The target was the transcription antitermination protein NusB from Liberibacter.

Target sequence: MTIQDNKKDLKLSHRRGIARLAAVQALYQIDIIGCSTTEIISEYETYRFCADTELDVESVYLHVDLEWFRVIIHGVMDRKQHIDLLISSCLTEKWSFSRLDMILCSILRAGVLELIECHSVPVEVIISEYVCIAHDFFYGDEPKFINAVLDKVSRKEEIKRSGCVSAITQ

Starting minibinder: PSPRAVREAYRGFDAFLRYLKEGRDNVSEEGRQRLIRFLEEAAELARQPGMEVIRRALEAAVRDAR

In silico complex, binder last:
Amino acid sequence: MTIQDNKKDLKLSHRRGIARLAAVQALYQIDIIGCSTTEIISEYETYRFCADTELDVESVYLHVDLEWFRVIIHGVMDRKQHIDLLISSCLTEKWSFSRLDMILCSILRAGVLELIECHSVPVEVIISEYVCIAHDFFYGDEPKFINAVLDKVSRKEEIKRSGCVSAITQ
Amino acid sequence: PSPRAVREAYRGFDAFLRYLKEGRDNVSEEGRQRLIRFLEEAAELARQPGMEVIRRALEAAVRDAR
């Protein structure tokens, strides 16, 4: 019981939550400087996730889900054109994709990536996680906007999420 | 690169992200200038080999904050 309680205290969702937040930040950095996925992943894993000078090995970043971080970044960048088209198709007339805040775009891209590729994670969990991340960056209506867009994407991808991808991944 | 330089560079970028959350219209001119100076100092520390990615991000953040 204690070992599982300690794992629950570390929270698998918390480690993935850190990975999602870091991936959003990394995707934003790619947009503002134009570096490659290899460059940004190496930067984060070498310095940000292991960066504690003065040898503080108890850093919170020791618990980041490194695999999930890589999955999100590679997935988004490998499928960026498709993801951006899908987001654009789910925007209301009030929102032009080209005018969206760059961090907002990064949140949407990561969320869409998980919706289209990570079918073992429930839709509600994915949406909630990225809305929570949006609250880290915005005080206005952006979290509601993210919720609405990701919900629309999930409905468009419902058939793929319900079975088709599982058959493909065999 | 030195662990201190890495830590300060990422503290700088995190400060920039908080500035974006506040919104540029909600931050005092004094606050904005303090952020710019912090970013410039962090970018200078990031002039070490192997820190090109974060240095470029800090330099872009300076341009955005100005």

Nothing was measured in the lab: every structure was predicted, and every effect was judged from the modelled interface.

## Candidate 1: Val53→His

Val53, in the binder's third helix, had no assignable contacts because the starting design could not be placed reliably on NusB. The verdict on Val53→His was reduced predicted binding. The variant's placement was also uncertain, so no contact explained the drop.

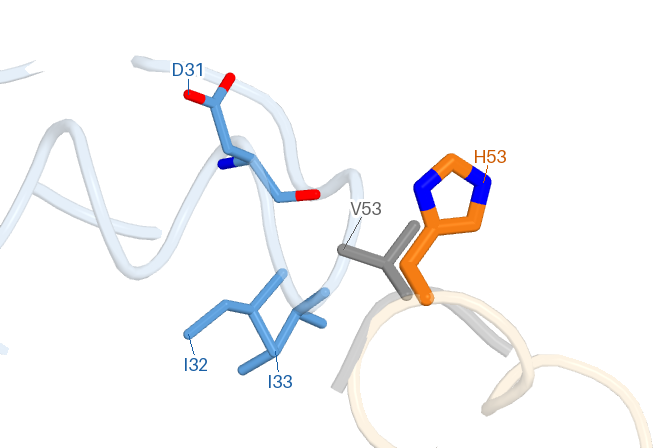
Val53→His near target Asp31, Ile32 and Ile33, with the old binder laid onto the new pose, the old side chain gray, the new one orange and target residues blue. The close-ups each come from a single predicted structure, whose polar contacts are dashed; the text follows the consensus of the predictions, so the two can differ.

## Candidate 2: Gly50→Met

The start remained the working design, and its loop residue Gly50 had no known partner. Per the model, Gly50→Met probably lowered affinity. No dependable pose emerged, though the loop may have needed glycine's flexibility.

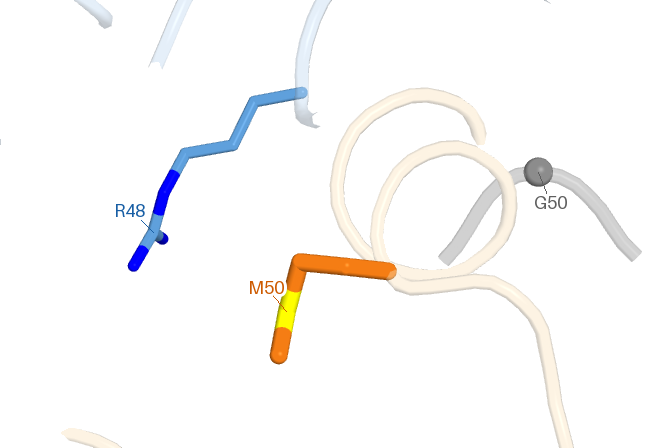
Gly50→Met near target Arg48, with the old binder laid onto the new pose.

## Candidate 3: Leu17→Lys

Leu17 sat in the binder's first helix, its contacts unresolved. With Leu17→Lys included, the binder was predicted to underperform the working design. The pose stayed uncertain, leaving only the inference that a charge was a poor replacement for a nonpolar side chain here.

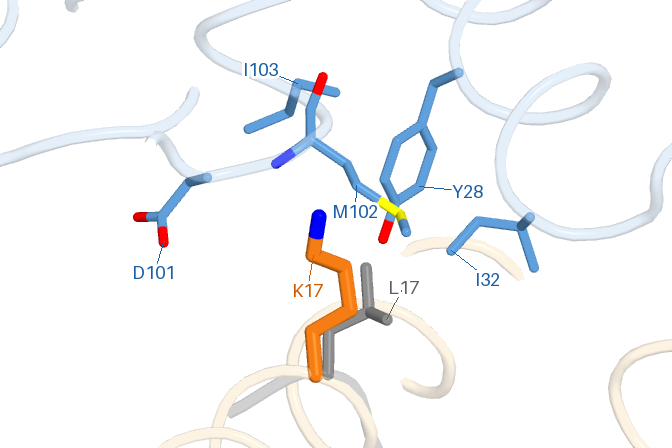
Leu17→Lys near target Tyr28, Ile32 and Ile103, with the old binder laid onto the new pose.

## Candidate 4: Lys21→Met

Lys21→Met removed a charge from the binder's first helix, at a position with no established contacts. It was classified as affinity-neutral in the prediction. Met21 rested against target Phe137, but this nonpolar contact brought no clear advantage, and the substitution was not kept.

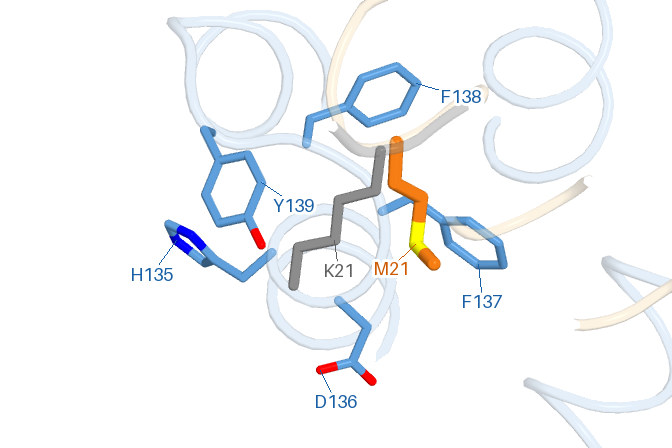
Lys21→Met beside the target stretch from His135 to Tyr139.

## Candidate 5: Asp14→Gly

Asp14→Gly removed an acidic side chain, whose partners were unknown, from the binder's first helix. The model indicated impaired binding. It offered no reliable pose; either the lost charge or glycine's tendency to destabilize helices could have been responsible.

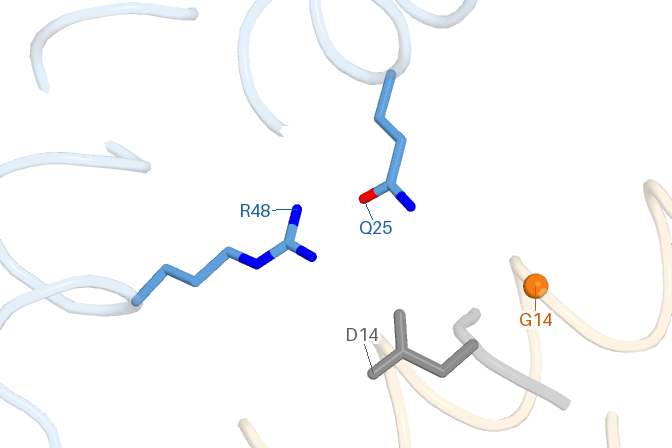
Asp14→Gly with target Gln25 and Arg48.

## Candidate 6: Leu17→Glu

Binder Leu17, still without defined contacts, was exchanged for an acidic residue. The computed verdict on Leu17→Glu was reduced binding. The complex remained unresolved, but since both charges had now fared worse, the loss of nonpolar character seemed a likely cause.

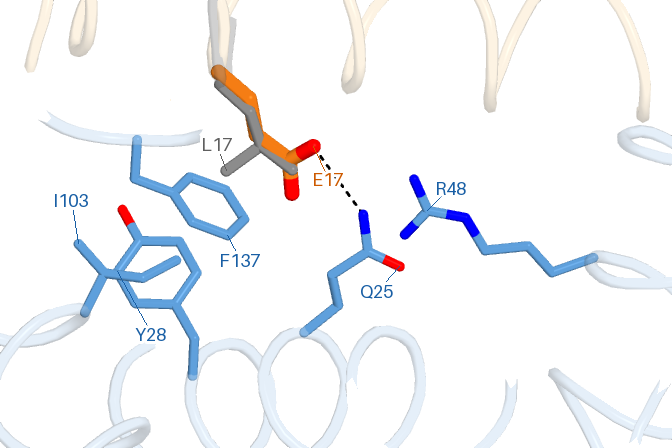
Leu17→Glu with target Gln25, Tyr28, Arg48, Ile103 and Phe137.

## Candidate 7: Phe13→Asn

Phe13 was an aromatic residue in the binder's first helix, with no partners yet assigned. According to the model, Phe13→Asn probably weakened affinity. There was no trustworthy pose to interpret, although a small amide would offer much less packing surface than a ring.

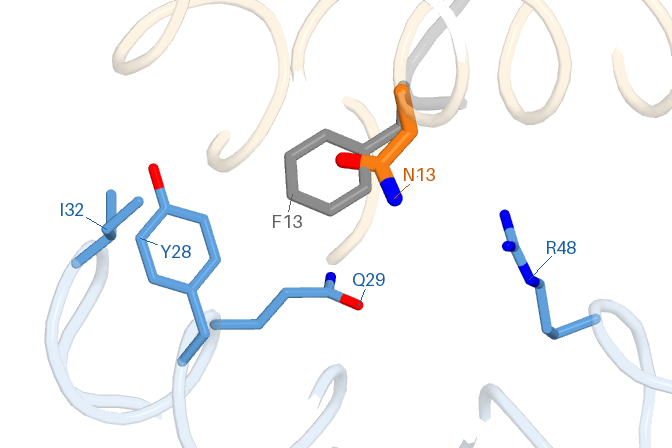
Phe13→Asn with target Tyr28, Gln29, Ile32 and Arg48.

## Candidate 8: Glu52→Ser

Glu52 lay in the binder's third helix, its contacts likewise unknown. With Glu52→Ser, the binder was expected to outbind the working design by a wide margin, and this candidate took its place. The complex now had a definite pose, yet Ser52 made no consistent contact with NusB, so its own contacts did not explain the gain. Removing the glutamate may have relieved repulsion from acidic target residues.

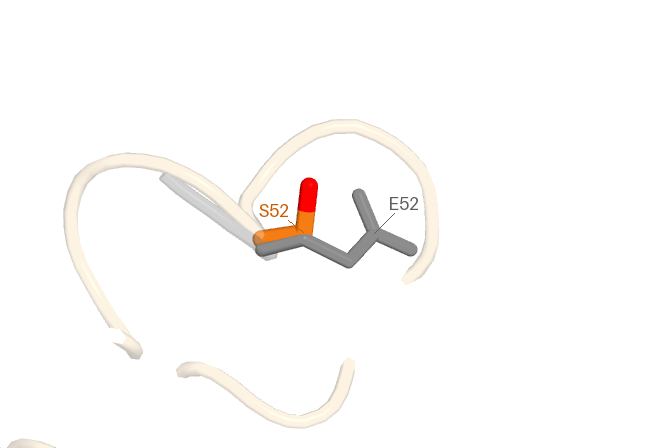
Glu52→Ser, with no target residue close enough to be drawn.

## Candidate 9: Arg7→Gln

In the new working design, Arg7 of the first helix leaned on target Asp52. The model classed Arg7→Gln as affinity-neutral. Gln7 only grazed Asp52, suggesting that neither close contact nor a positive charge was essential here. Arg7 was retained.

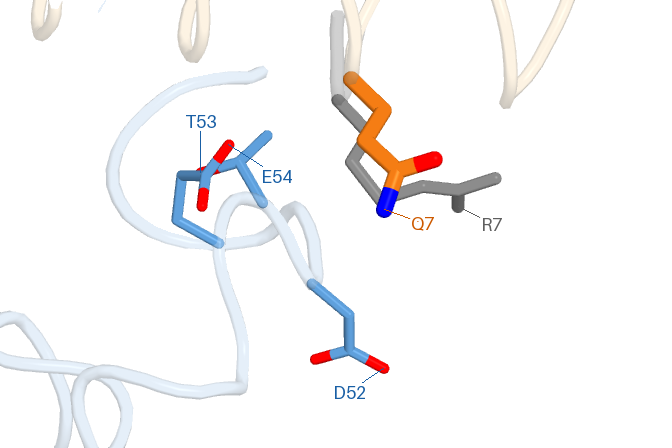
Arg7→Gln with target Asp52, Thr53 and Glu54.

## Candidate 10: Leu17→Phe

Binder Leu17 nestled against target Gln25, Tyr28 and Phe137. For Leu17→Phe, the model returned severely impaired binding.

Phe17 kept those partners and reached target Ile103, while binder Tyr10 met target Glu43. However, binder Lys21 lost target Phe138, binder Ala57 lost target Gln29, and binder Glu22 no longer hydrogen-bonded to target Tyr139. The bulkier ring probably shifted the binder at the expense of contacts elsewhere.

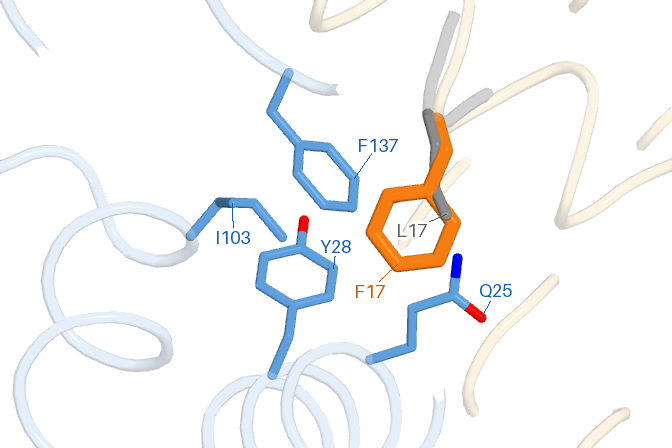
Leu17→Phe with target Gln25, Tyr28, Ile103 and Phe137.

## Candidate 11: Phe13→Arg

Binder Phe13 lay against Tyr28, Gln29 and Ile32 on a target helix. The verdict on Phe13→Arg was greatly reduced predicted binding. The binder could no longer be placed with confidence, plausibly because a charged group suited this largely nonpolar patch poorly.

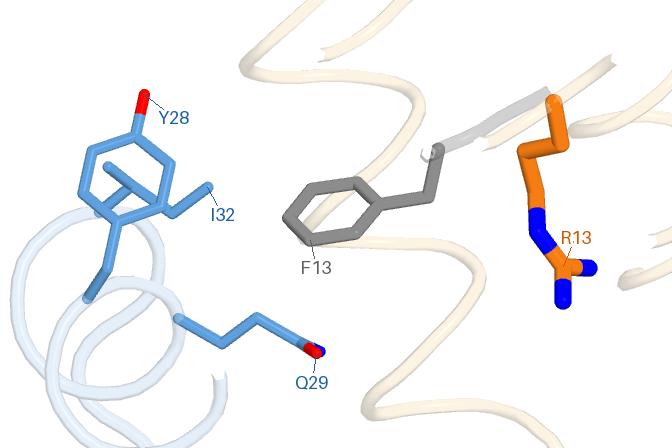
Phe13→Arg near target Tyr28, Gln29 and Ile32, with the variant laid onto the earlier design's pose.

## Candidate 12: Phe13→Thr

Phe13→Thr put a small, branched side chain where the binder's ring had covered target Tyr28, Gln29 and Ile32. Per the model, it probably lowered affinity sharply. The pose again became uncertain, and threonine was likely too short and polar to cover the same surface.

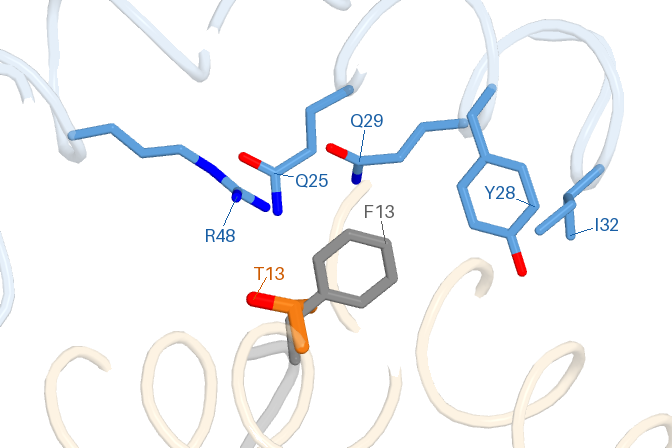
Phe13→Thr with target Gln25, Tyr28, Gln29, Ile32 and Arg48.

## Candidate 13: Arg7→Tyr

Binder Arg7, which touched target Asp52, was replaced with an aromatic residue. Carrying Arg7→Tyr, the binder was predicted to fall far behind the working design.

Tyr7 found no stable partner. Binder Tyr10 also lost its packing with target Tyr47, and binder Glu22 its hydrogen bond to target Tyr139. Since glutamine had been tolerated, the rigid ring was a likelier cause than the missing charge.

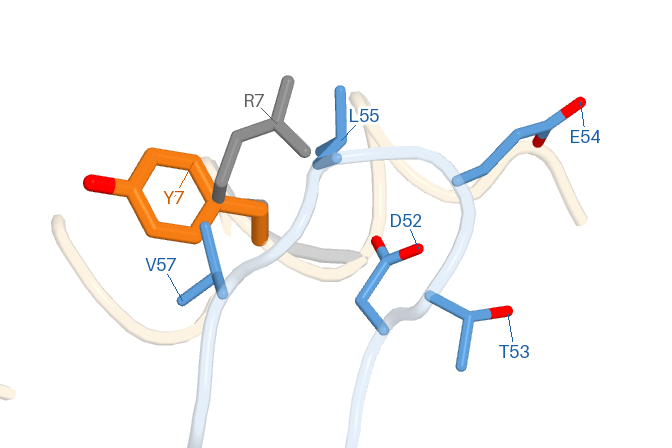
Arg7→Tyr with target Asp52, Thr53, Glu54, Leu55 and Val57.

## Candidate 14: Phe13→Trp

Phe13→Trp enlarged the binder ring that contacted target Tyr28, Gln29 and Ile32. The prediction classified it as strongly affinity-enhancing, and it joined Ser52 in the working design.

Trp13 touched the same three residues. Elsewhere, binder Ser52 gained a backbone hydrogen bond to target Glu43, and binder Val53 settled against target Ile40. Packing was lost between binder Leu17 and target Tyr28, and between binder Ile54 and target Glu43. The broader ring probably covered its patch more fully and may have helped reseat the binder's third helix.

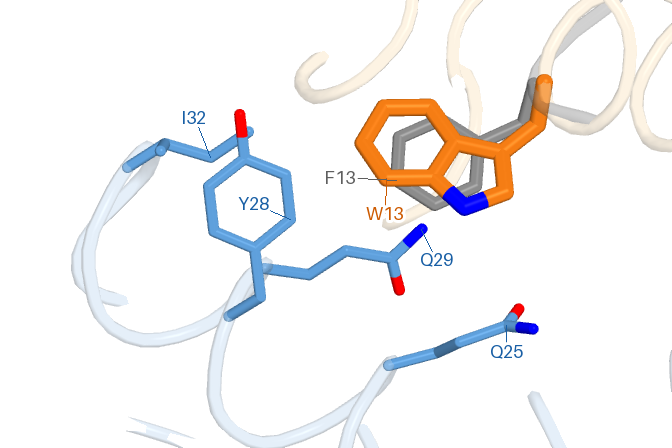
Phe13→Trp with target Gln25, Tyr28, Gln29 and Ile32.

## Candidate 15: Asp14→Glu

Binder Asp14 formed a salt bridge with target Arg48. The modelled verdict on Asp14→Glu was essentially unchanged binding. Glu14 preserved the bridge, and binder Trp13 added a hydrogen bond to target Gln25 without evident benefit. The negative charge seemed to matter more than side-chain length, and Asp14 stayed.

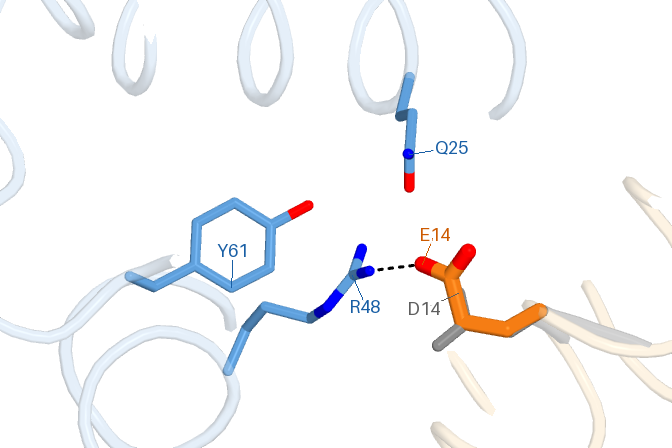
Asp14→Glu with target Gln25, Arg48 and Tyr61.

## Candidate 16: Pro1→Ala

Pro1, in the binder's N-terminal loop, rested on target Tyr47. The model suggested that Pro1→Ala probably did not alter affinity. Ala1 kept the contact, and binder Met51 also reached that tyrosine. Either small nonpolar residue appeared adequate, and the substitution was not carried forward.

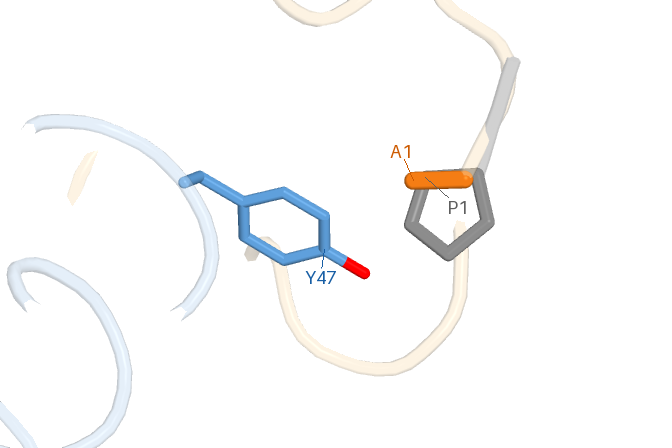
Pro1→Ala with target Tyr47.

## Candidate 17: Leu17→Asn

Leu17 of the working design now touched target Gln25 and Phe137. With Leu17→Asn included, binding was expected to be far weaker. Asn17 kept only the Phe137 contact, and the backbone hydrogen bond from binder Ser52 to target Glu43 disappeared. A polar amide probably could not reproduce leucine's packing, despite its similar shape.

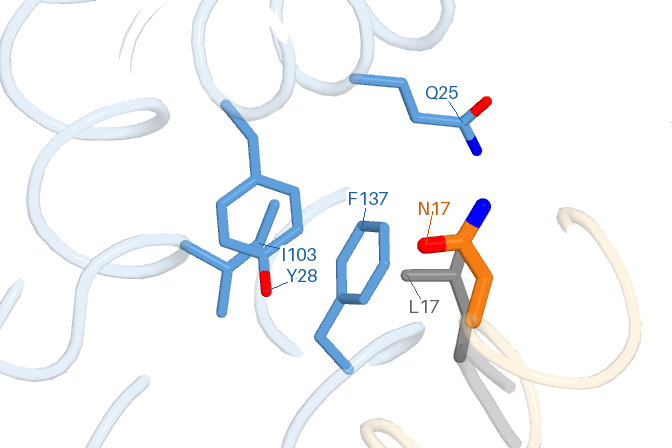
Leu17→Asn with target Gln25, Tyr28, Ile103 and Phe137.

## Candidate 18: Leu17→Trp

Leu17→Trp placed a large ring where the binder's leucine met target Gln25 and Phe137. Its predicted classification was strongly affinity-reducing.

Trp17 contacted both residues and target Tyr28. Binder Tyr10 gained packing and a hydrogen bond with target Glu43, and binder Leu20 reached target Ile103. In exchange, binder Pro1 left target Tyr47, while binder Lys21 lost its hydrogen bond to the backbone of target His135 and its contact with target Asp136. As with phenylalanine, the extra bulk seemed to disturb the wider fit.

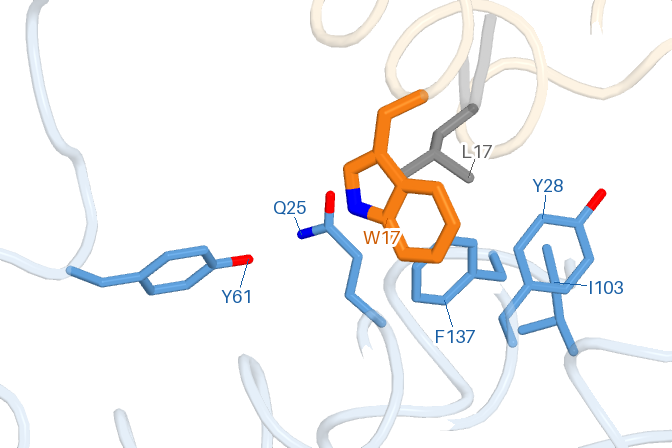
Leu17→Trp with target Gln25, Tyr28, Tyr61, Ile103 and Phe137.

## Final design and target preferences

The best design overall was candidate 14, carrying Glu52→Ser + Phe13→Trp. It had a confidently modelled interface and was predicted to bind far better than the start.

Final sequence: PSPRAVREAYRGWDAFLRYLKEGRDNVSEEGRQRLIRFLEEAAELARQPGMSVIRRALEAAVRDAR

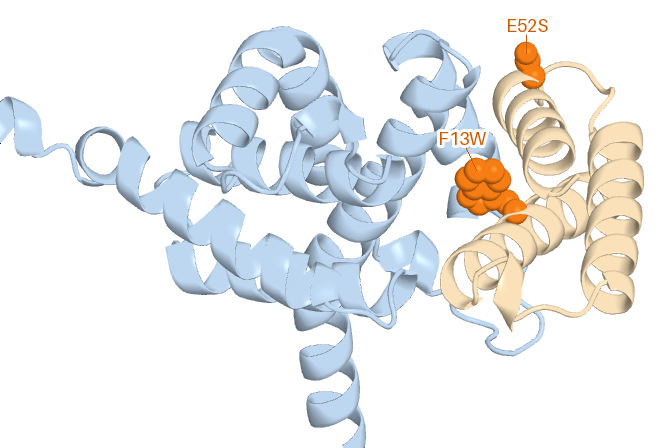
The whole final complex, with the target pale blue, the binder pale orange and the side chains that differ from the start as orange spheres.

The predictions favored a binder whose first helix presented a large aromatic residue at position 13, best of all tryptophan, to target Tyr28, Gln29 and Ile32. They preferred a medium-sized aliphatic leucine at 17, against target Gln25 and Phe137, and either acidic residue at 14, opposite target Arg48. On the flanks, binder Pro1, Val6 and Tyr10 gathered around target Tyr47, while binder Lys21 and Glu22 engaged the target stretch from His135 to Tyr139.

In the binder's third helix, serine was strongly favored over glutamate at 52. The backbone of binder residues 52 to 54 hydrogen-bonded to target Glu43, and binder Val53 covered a patch including target Ile33, Cys35 and Ile40.

The predictions argued against small polar or positively charged residues at binder position 13, charged, polar or aromatic ones at 17, and tyrosine at 7. Glycine at 14, methionine at 50 and histidine at 53 were also disfavored, though they were tried only in the starting design, whose pose was uncertain.